# Substitution series in a minibinder against NHL repeat-containing protein 2

The target was the thioredoxin domain of NHL repeat-containing protein 2 from Gallus gallus.

Target sequence: RERDLTVPELSRDLQWLNTEGPISLHKDLCGKVVVLDFFTYCCINCLHLLPDLHELEHQYSDKDGLVIIGVHSAKFPNEKVLDSIKSAVLRYNIVHPVVNDADATLWHELEVSCWPTLVILGPRGNMLFSLVGEGHKEKLFLFTSITLKFYKERGQ

Starting minibinder sequence: MSEAELDAIRRRIERRVDEEMDAEVIERGELADFLKENVRRAARSLRSERRLRAMEKMLRDSEEEARRRR

A model of the two together, with the target as the first chain:
């Protein structure tokens, strides 16, 4: 159980929304606490997390060291179509970056098993903890705030 | 609710924090110690049964989800 799961780098051919181009998980996010939101647009429980994520990203910006990324992980093949994902992102007012993880690279490498799952990464891309399912607002906020404080105090 | 009853909830929260820090997804070194101390400090500052039980439930829910993944 004591494994150091580290986020893989993604293919630059993957499709992204709400960003100017592909984000490098190793280079662009180095030094940040990252919240990965594993979702699919058909998932009602995934939609229930969005108010919590909106509140969190309103409270902490990239200047505070927090980055939120939606990781679209299709449950069915028709959910991999970018135009459908884009329509949902607009419909639900998702403003943080979203990646279409069509190869399920992040899903498998971070051992995600259900929707929704929030995975929190540290500044080196190491997995710190995960929150499976909905209903974890207080834990998300408390642990994120403490984690950000920890790294800030250490010159991160 | 009496201070003794609130303290009983706080002691359960501290036990749950120790168990959470033993989870494989959280670093066991300096970050884990920092998390433990900050959660303990938060629990000591709460005077509301409702807020203390919410904090306790927060940690218990993590255990329930771990059991579901096995």
């Amino acid at each position: 159980r004591e494994r150091d799961l580290t986020v893989p780098e993604l293919s630059r051919d993957l499709q992204w929304l709400n960003t100017e181009g592909p984000i490098s998980l190793h280079k662009d996010l180095c030094g940040k606490v990252v919240v990965l939101d594993f979702f699919t647009y058909c998932c009602i429980n995934c939609l229930h997390l969005l108010p919590d994520l909106h509140e969190l990203e309103h409270q902490y910006s990239d200047k505070d060291g927090l980055v939120i990324i939606g990781v679209h992980s299709a449950k069915f093949p028709n959910e991999k179509v970018l135009d459908s994902i884009k329509s949902a992102v607009l419909r639900y007012n998702i403003v943080h970056p979203v990646v279409n993880d069509a190869d399920a690279t992040l899903w498998h490498e971070l051992e995600v098993s259900c929707w929704p799952t929030l995975v929190i990464l540290g500044p080196r891309g190491n997995m710190l903890f995960s929150l499976v399912g909905e209903g974890h607002k207080e834990k998300l906020f408390l642990f994120t705030s403490i984690t950000l404080k920890f790294y800030k105090e250490r010159g991160q | 609710m009496s201070e003794a009853e609130l303290d009983a909830i706080r002691r359960r929260i501290e036990r749950r924090v120790d168990e959470e820090m033993d989870a494989e997804v959280i670093e066991r070194g300096e970050l884990a110690d920092f998390l433990k101390e900050n959660v303990r400090r938060a629990a000591r500052s709460l005077r509301s049964e409702r807020r203390l039980r919410a904090m306790e439930k927060m940690l218990r829910d993590s255990e329930e989800e771990a059991r579901r993944r096995r």

All structures and outcomes were computed rather than measured, and real binding may differ from these predictions.

## 1. E30K

When it came to E30K, predicted binding got far worse than that of the parent, the best design so far (here the starting sequence). In binder helix 2, E30 had rested against target F150 and formed a salt bridge with target R154. The variant could not be placed reliably on the target, probably because lysine turned that attraction into repulsion. E30 was retained.

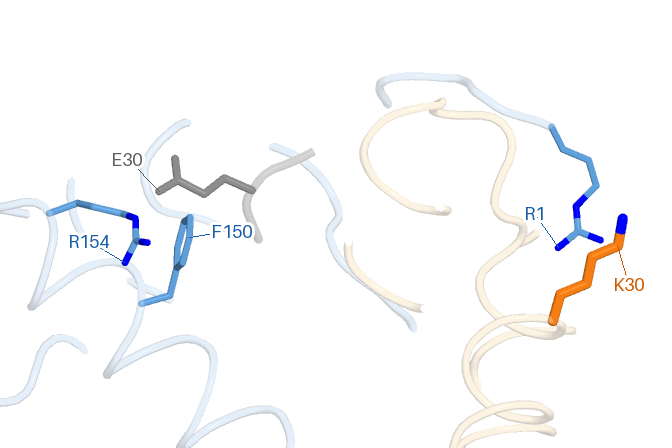
E30K overlaid on the parent's pose, with the old side chain gray, the new one orange, and target R1, F150 and R154 blue. Dashes in these pictures mark polar contacts in a single prediction; a bond that most other predictions lack is treated as absent in the text.

## 2. V25E

There was reason to expect that V25E made binding much weaker. V25, in the loop after binder helix 1, had lain against target strand residue F129 and shared a backbone hydrogen bond with it. No dependable binding mode emerged with glutamate, suggesting that a charge was poorly tolerated beside this aromatic ring. The parent was kept.

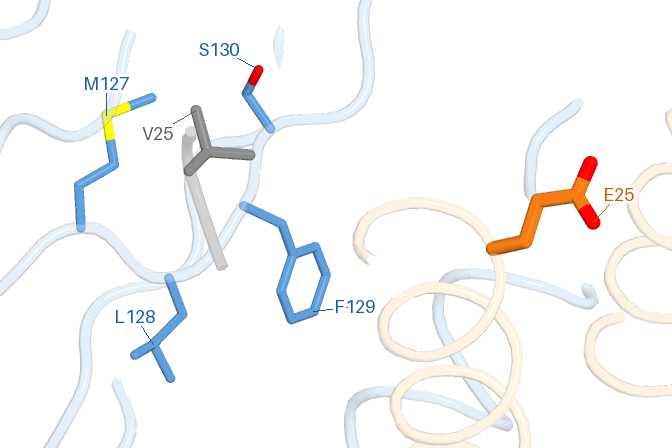
V25E overlaid on the parent's pose, beside target M127, L128, F129 and S130.

## 3. M58Y

Owing to M58Y, the predicted complex weakened greatly. M58, in binder helix 3, had fitted against E138, K139 and L142 of a target helix, whereas the variant had no well-defined position. A rigid ring may have been unable to occupy the space that flexible methionine filled. The substitution was dropped.

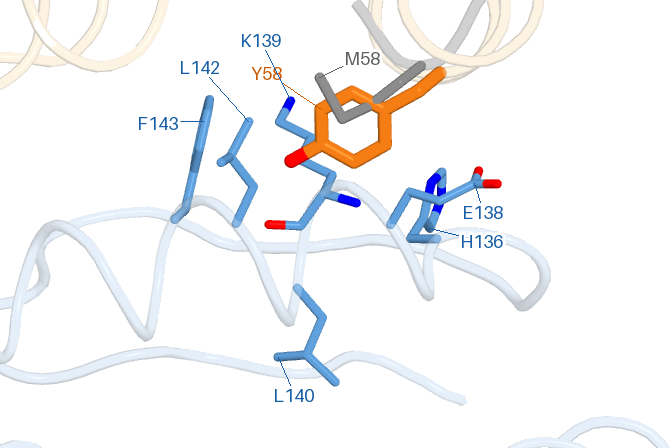
M58Y overlaid on the parent's pose, near target E138, K139, L142 and F143.

## 4. N38L

What was modeled in this case was N38L, and it appeared to impair binding severely. N38, in binder helix 2, had touched target I146. Leucine would ordinarily suit such a nonpolar neighbor, yet the variant's placement became uncertain, a result the original contact did not explain. N38 stayed.

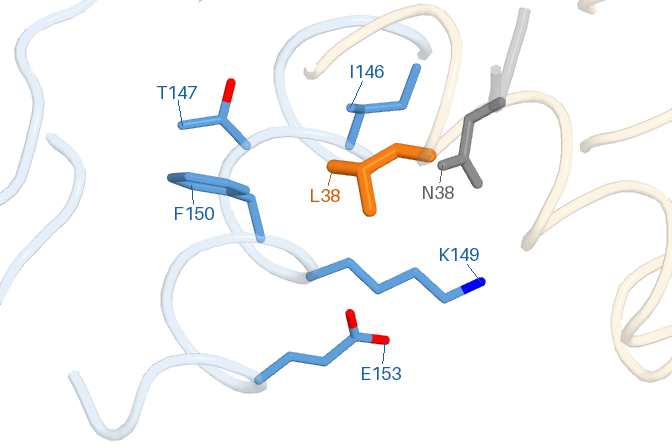
N38L beside target I146, K149 and F150.

## 5. M58S

With M58S, predicted binding got worse. Serine in binder helix 3 still touched target E138 and made a backbone hydrogen bond to target K139, but it did not reach target L142. The hydrogen bond apparently failed to repay the loss of methionine's nonpolar surface, although this small residue cost less than tyrosine had. The parent was unchanged.

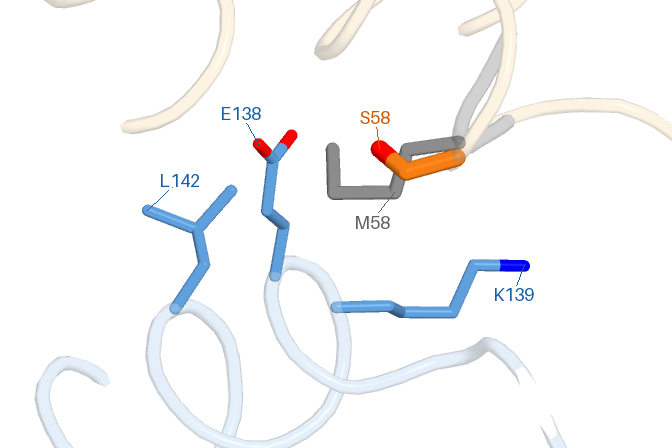
M58S beside target E138, K139 and L142.

## 6. F34S/N38S

The pair F34S/N38S was expected to make binding far weaker. In binder helix 2, F34 had covered target I146, K149, F150 and E153, while N38 also met I146. With serine at both positions, no reliable complex was obtained. Lost packing against the target helix was a likely cause, though neither substitution's share could be separated. Both were discarded.

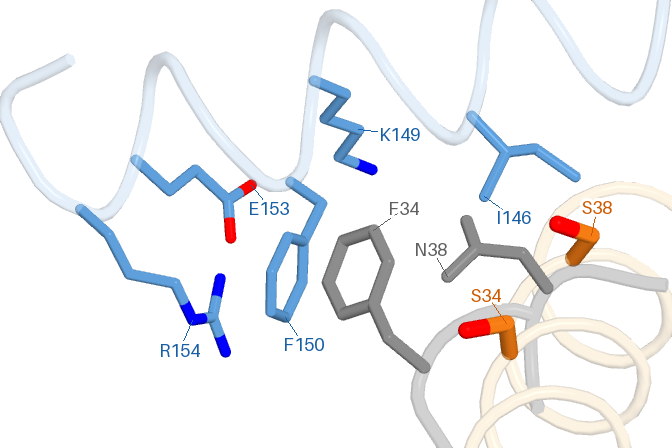
F34S/N38S overlaid on the parent's pose, facing target I146, K149, F150 and E153.

## 7. E24G

As a result of E24G, the modeled complex weakened. E24, at the end of binder helix 1, had only grazed target E2, and glycine made no lasting contact. Binder L59 gained contact with target F143, while binder I26 lost contact with target F129. Glycine's flexibility may have loosened the helix end and the adjoining loop. E24 was kept.

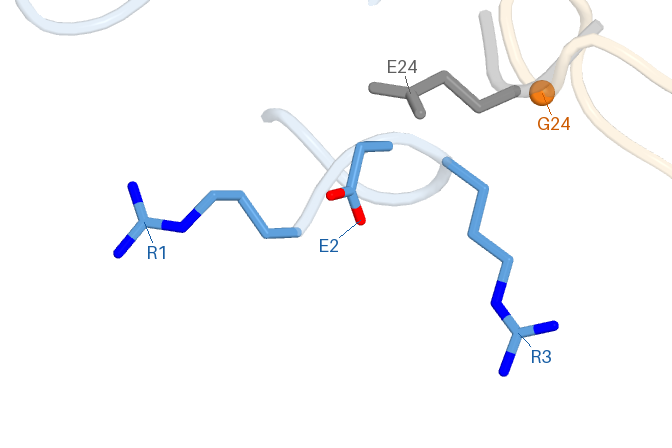
E24G near target R1, E2 and R3.

## 8. R28M/N38Y

The variant modeled here was R28M/N38Y, and it appeared to impair binding. Binder loop residue R28 had formed a salt bridge with target E2, whereas uncharged methionine found no consistent partner. In helix 2, Y38 kept the contact with target I146 and reached target L142, but binder F34 lost touch with target E153. Either substitution could have caused the decline, and neither was carried forward. Since the complex held together with tyrosine, bulk alone seemed unlikely to explain N38L.

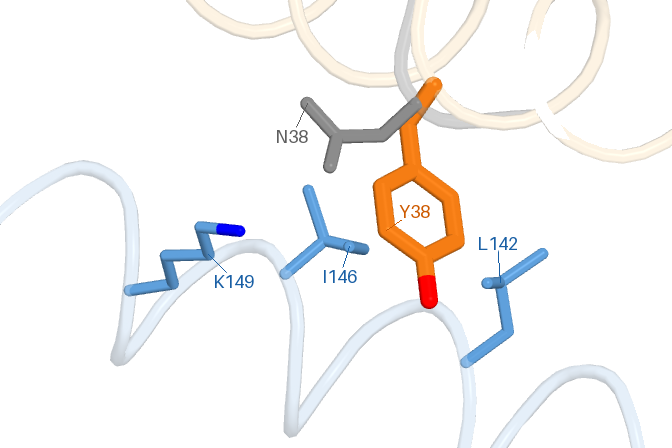
N38Y beside target L142, I146 and K149.

## 9. E24G/M58F

When it came to E24G/M58F, computed binding got much worse. In the parent, E24 of helix 1 had brushed target E2, and M58 of helix 3 had met target E138, K139 and L142. The variant had no trustworthy docking arrangement. Because E24G alone had been less damaging, phenylalanine probably added to the loss, in line with tyrosine at the same position. The parent stood.

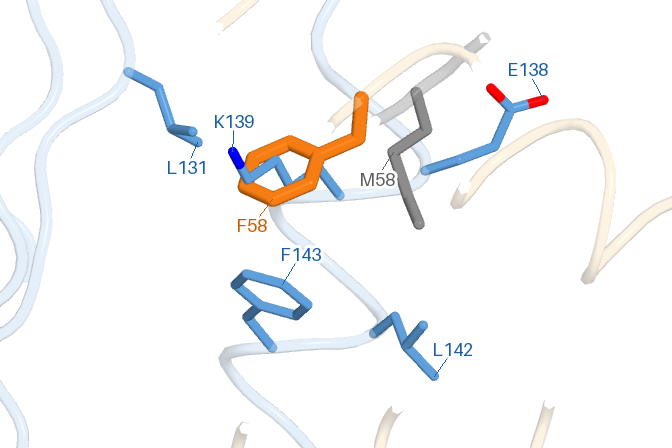
M58F overlaid on the parent's pose, near target E138, K139, L142 and F143.

## 10. L31F

There was reason to expect that L31F made binding far stronger. L31, in binder helix 2, had bridged target strand residue L128 and target helix residue F150. Phenylalanine kept those contacts and extended to target F129 and T147, and binder E27 gained a backbone hydrogen bond with target M127. The larger ring probably filled the mostly nonpolar space between strand and helix more completely. This variant became the parent.

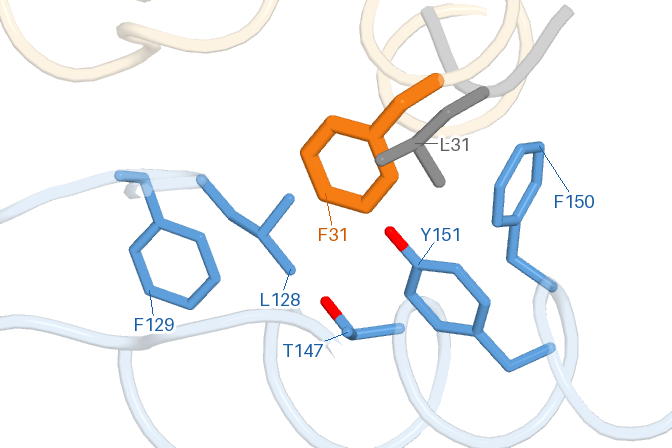
L31F among target L128, F129, T147, F150 and Y151.

## 11. M21L/M55F

Owing to M21L/M55F, the predicted complex strengthened. In binder helix 1, leucine preserved methionine's contact with target F143. In helix 3, F55 settled against target L142, which M55 had scarcely reached. Binder E24 and E27 also gained packing against target L131 and N126, respectively. Fuller nonpolar coverage of the target helix was a plausible reason, although neither substitution was tested alone. Both joined L31F in the parent.

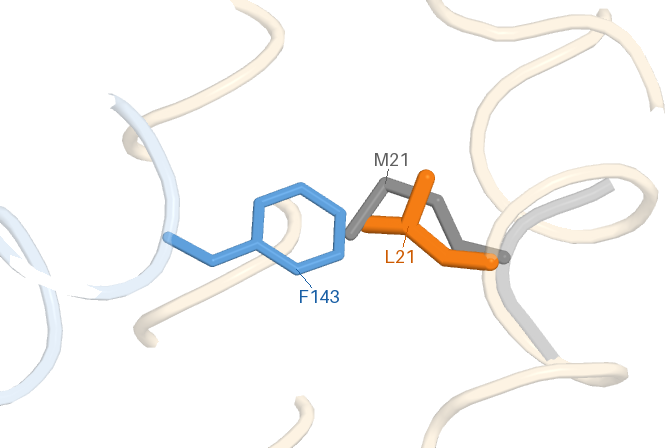
M21L beside target F143.

## 12. F34L

What was modeled next was F34L, and it appeared to reduce binding. In binder helix 2, leucine still met target F150 but gave up target I146, K149 and E153, and binder E27 no longer lay against target N126. Nonpolar character alone seemed insufficient without the reach of the ring. F34 was retained.

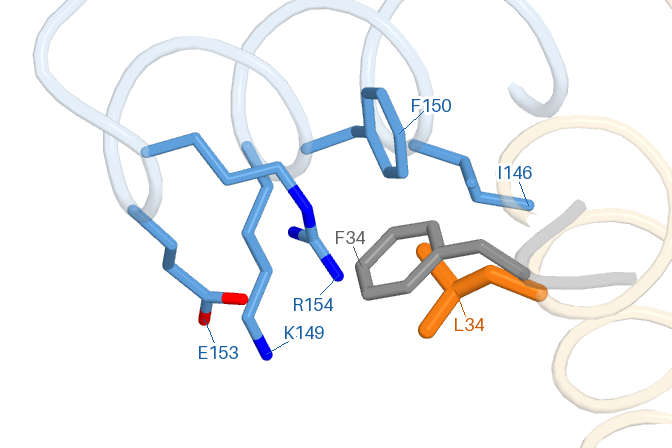
F34L facing target I146, K149, F150 and E153.

## 13. E65R

With E65R, predicted binding stayed about where it was. E65, in binder helix 3, had made marginal contact with target E134. Arginine leaned on target H136 and hydrogen-bonded to it, but the salt bridge between binder E27 and target R124 disappeared. Gain and loss may have offset each other, and the substitution was not adopted.

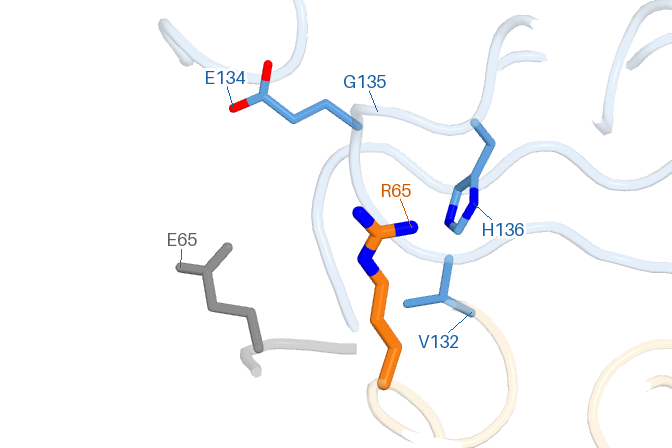
E65R near target V132, E134 and H136, with the parent overlaid on the variant's pose.

## 14. E63A

E63A was expected to make binding stronger. This position in binder helix 3 was peripheral, with glutamate just brushing target G135 and alanine just brushing target K139. Nearby, binder S62 gained contact with target H136, and binder E65 met target V132 and hydrogen-bonded to H136, while binder M58 lost a backbone hydrogen bond to K139. The benefit seemed indirect, perhaps because a small, neutral, helix-favoring residue let its neighbors settle against the target loop. E63A was added to the parent.

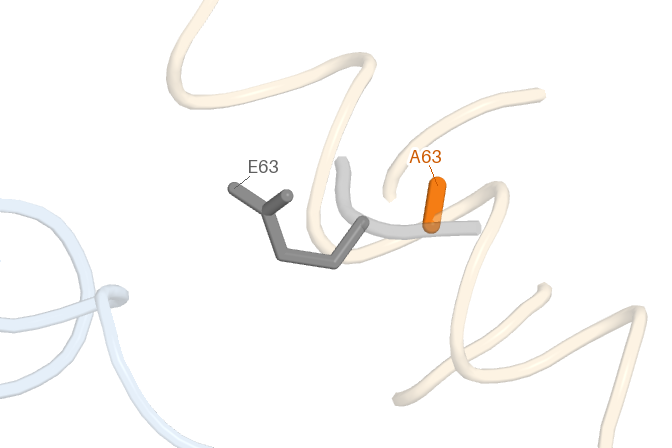
E63A with the parent overlaid on the variant's pose and no target residue near enough to show.

## 15. F34Y

Following F34Y, the modeled complex stayed about as stable as before. Tyrosine in binder helix 2 maintained the contacts with target I146, F150 and E153 and added a hydrogen bond to E153, but no longer touched target K149. The ring appeared to do most of the work, with no net benefit from the hydroxyl. The parent kept F34.

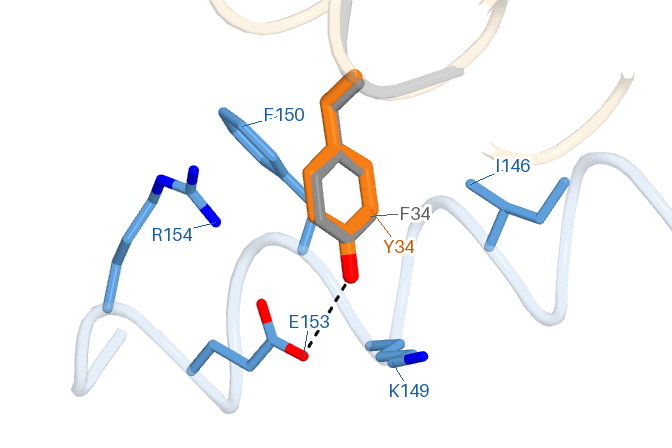
F34Y facing target I146, K149, F150 and E153.

## 16. E24G

E24G was modeled again, now in the updated parent, and it appeared to impair binding severely. By this stage, E24 of binder helix 1 shared a backbone hydrogen bond with target S130 and lay against target K139, forming a salt bridge. Glycine preserved only the backbone bond, and binder L59 lost its backbone hydrogen bond to K139. The penalty exceeded that in variant 7, plausibly because the glutamate side chain had since become part of the interface. E24 stayed.

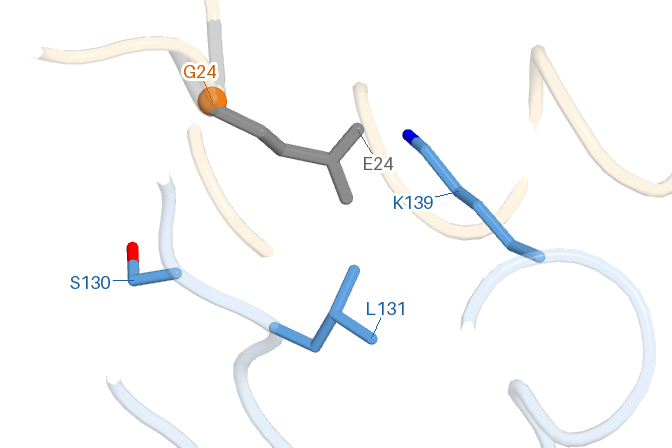
E24G beside target S130, L131 and K139.

## 17. F34V

When it came to F34V, predicted binding got far worse. The binder shifted, and valine in helix 2 met target Y92 instead of target I146, K149, F150 and E153. Binder E27 lost its salt bridge to target R124 and its hydrogen bonds to target N126 and M127. Short, branched valine probably could not replace the ring as an anchor, and it is also less suited to helices than leucine. The parent was kept.

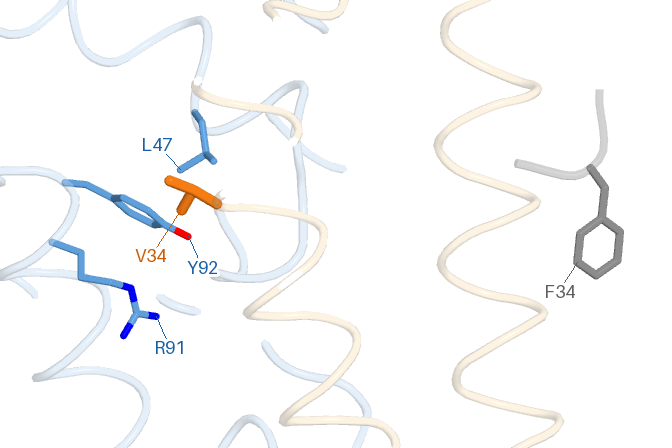
F34V near target L47, R91 and Y92, with the parent overlaid on the variant's pose.

## 18. I26Q/A63W

There was reason to expect that I26Q/A63W made binding weaker. In the binder loop, glutamine kept the contacts with target M127 and F129 and the backbone bond with target L128. It added hydrogen bonds to target S130 but gave up packing against L128. In helix 3, where alanine had only skimmed target K139, tryptophan hydrogen-bonded to S130 and covered target V132. Meanwhile, binder E27 lost its backbone bond with M127, and binder E65 left V132. The new interactions apparently did not repay those lost, though the substitutions were not separated. Neither was kept.

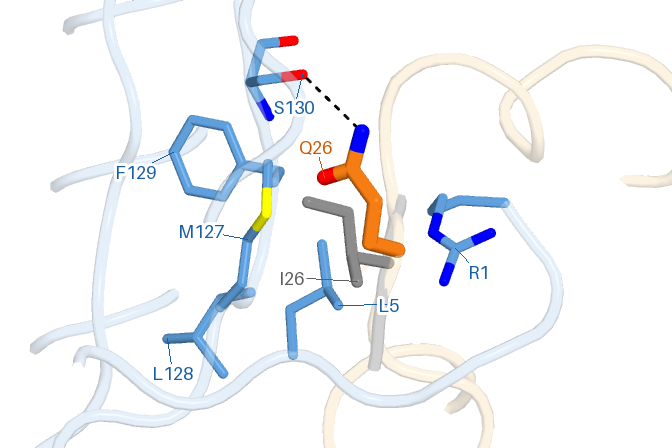
I26Q beside target M127, L128, F129 and S130.

## The best design and what the target favored

The best design was variant 14, which carried M21L/L31F/M55F/E63A. It was predicted to bind far better than the starting design, and its interface was modeled with confidence.

Final sequence: MSEAELDAIRRRIERRVDEELDAEVIERGEFADFLKENVRRAARSLRSERRLRAFEKMLRDSAEEARRRR

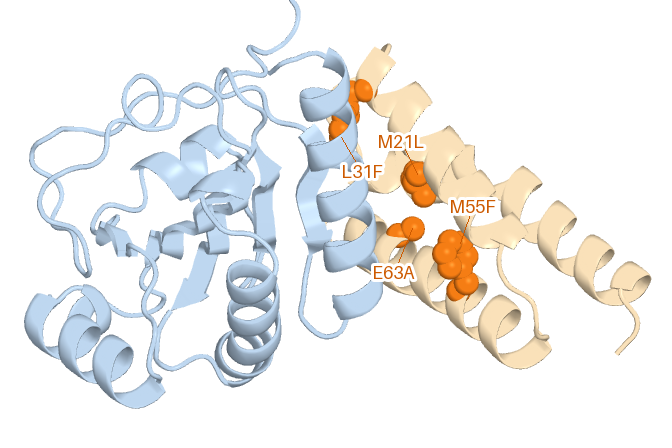
The final complex, with the target pale blue, the binder pale orange and the side chains that differ from the start as orange spheres.

The predictions favored a nonpolar core spanning the target strand at L128 and F129 and the target helix from L142 to F150. Aromatic side chains suited its center, with phenylalanine at binder position 31 and phenylalanine or tyrosine at 34. Binder L21, I26, L35 and F55 extended this surface, although L21 and F55 were assessed only together. Flexible methionine fared best of the residues tried at 58, and alanine was preferred to glutamate at 63.

Around this core, the favored design matched the target's positive charges, pairing binder E24, E27 and E30 with target K139, R124 and R154, respectively. Binder residues 24, 26 and 27 made backbone hydrogen bonds along the target segment from M127 to S130, and binder S62 and E65 engaged target H136.

In the binder, the predictions argued against charge reversal at 30, glutamate at 25, glycine at 24, smaller nonaromatic residues at 34, leucine at 38, and aromatic residues or serine at 58. An added hydrogen bond did not ensure better predicted binding when existing contacts were lost along with it.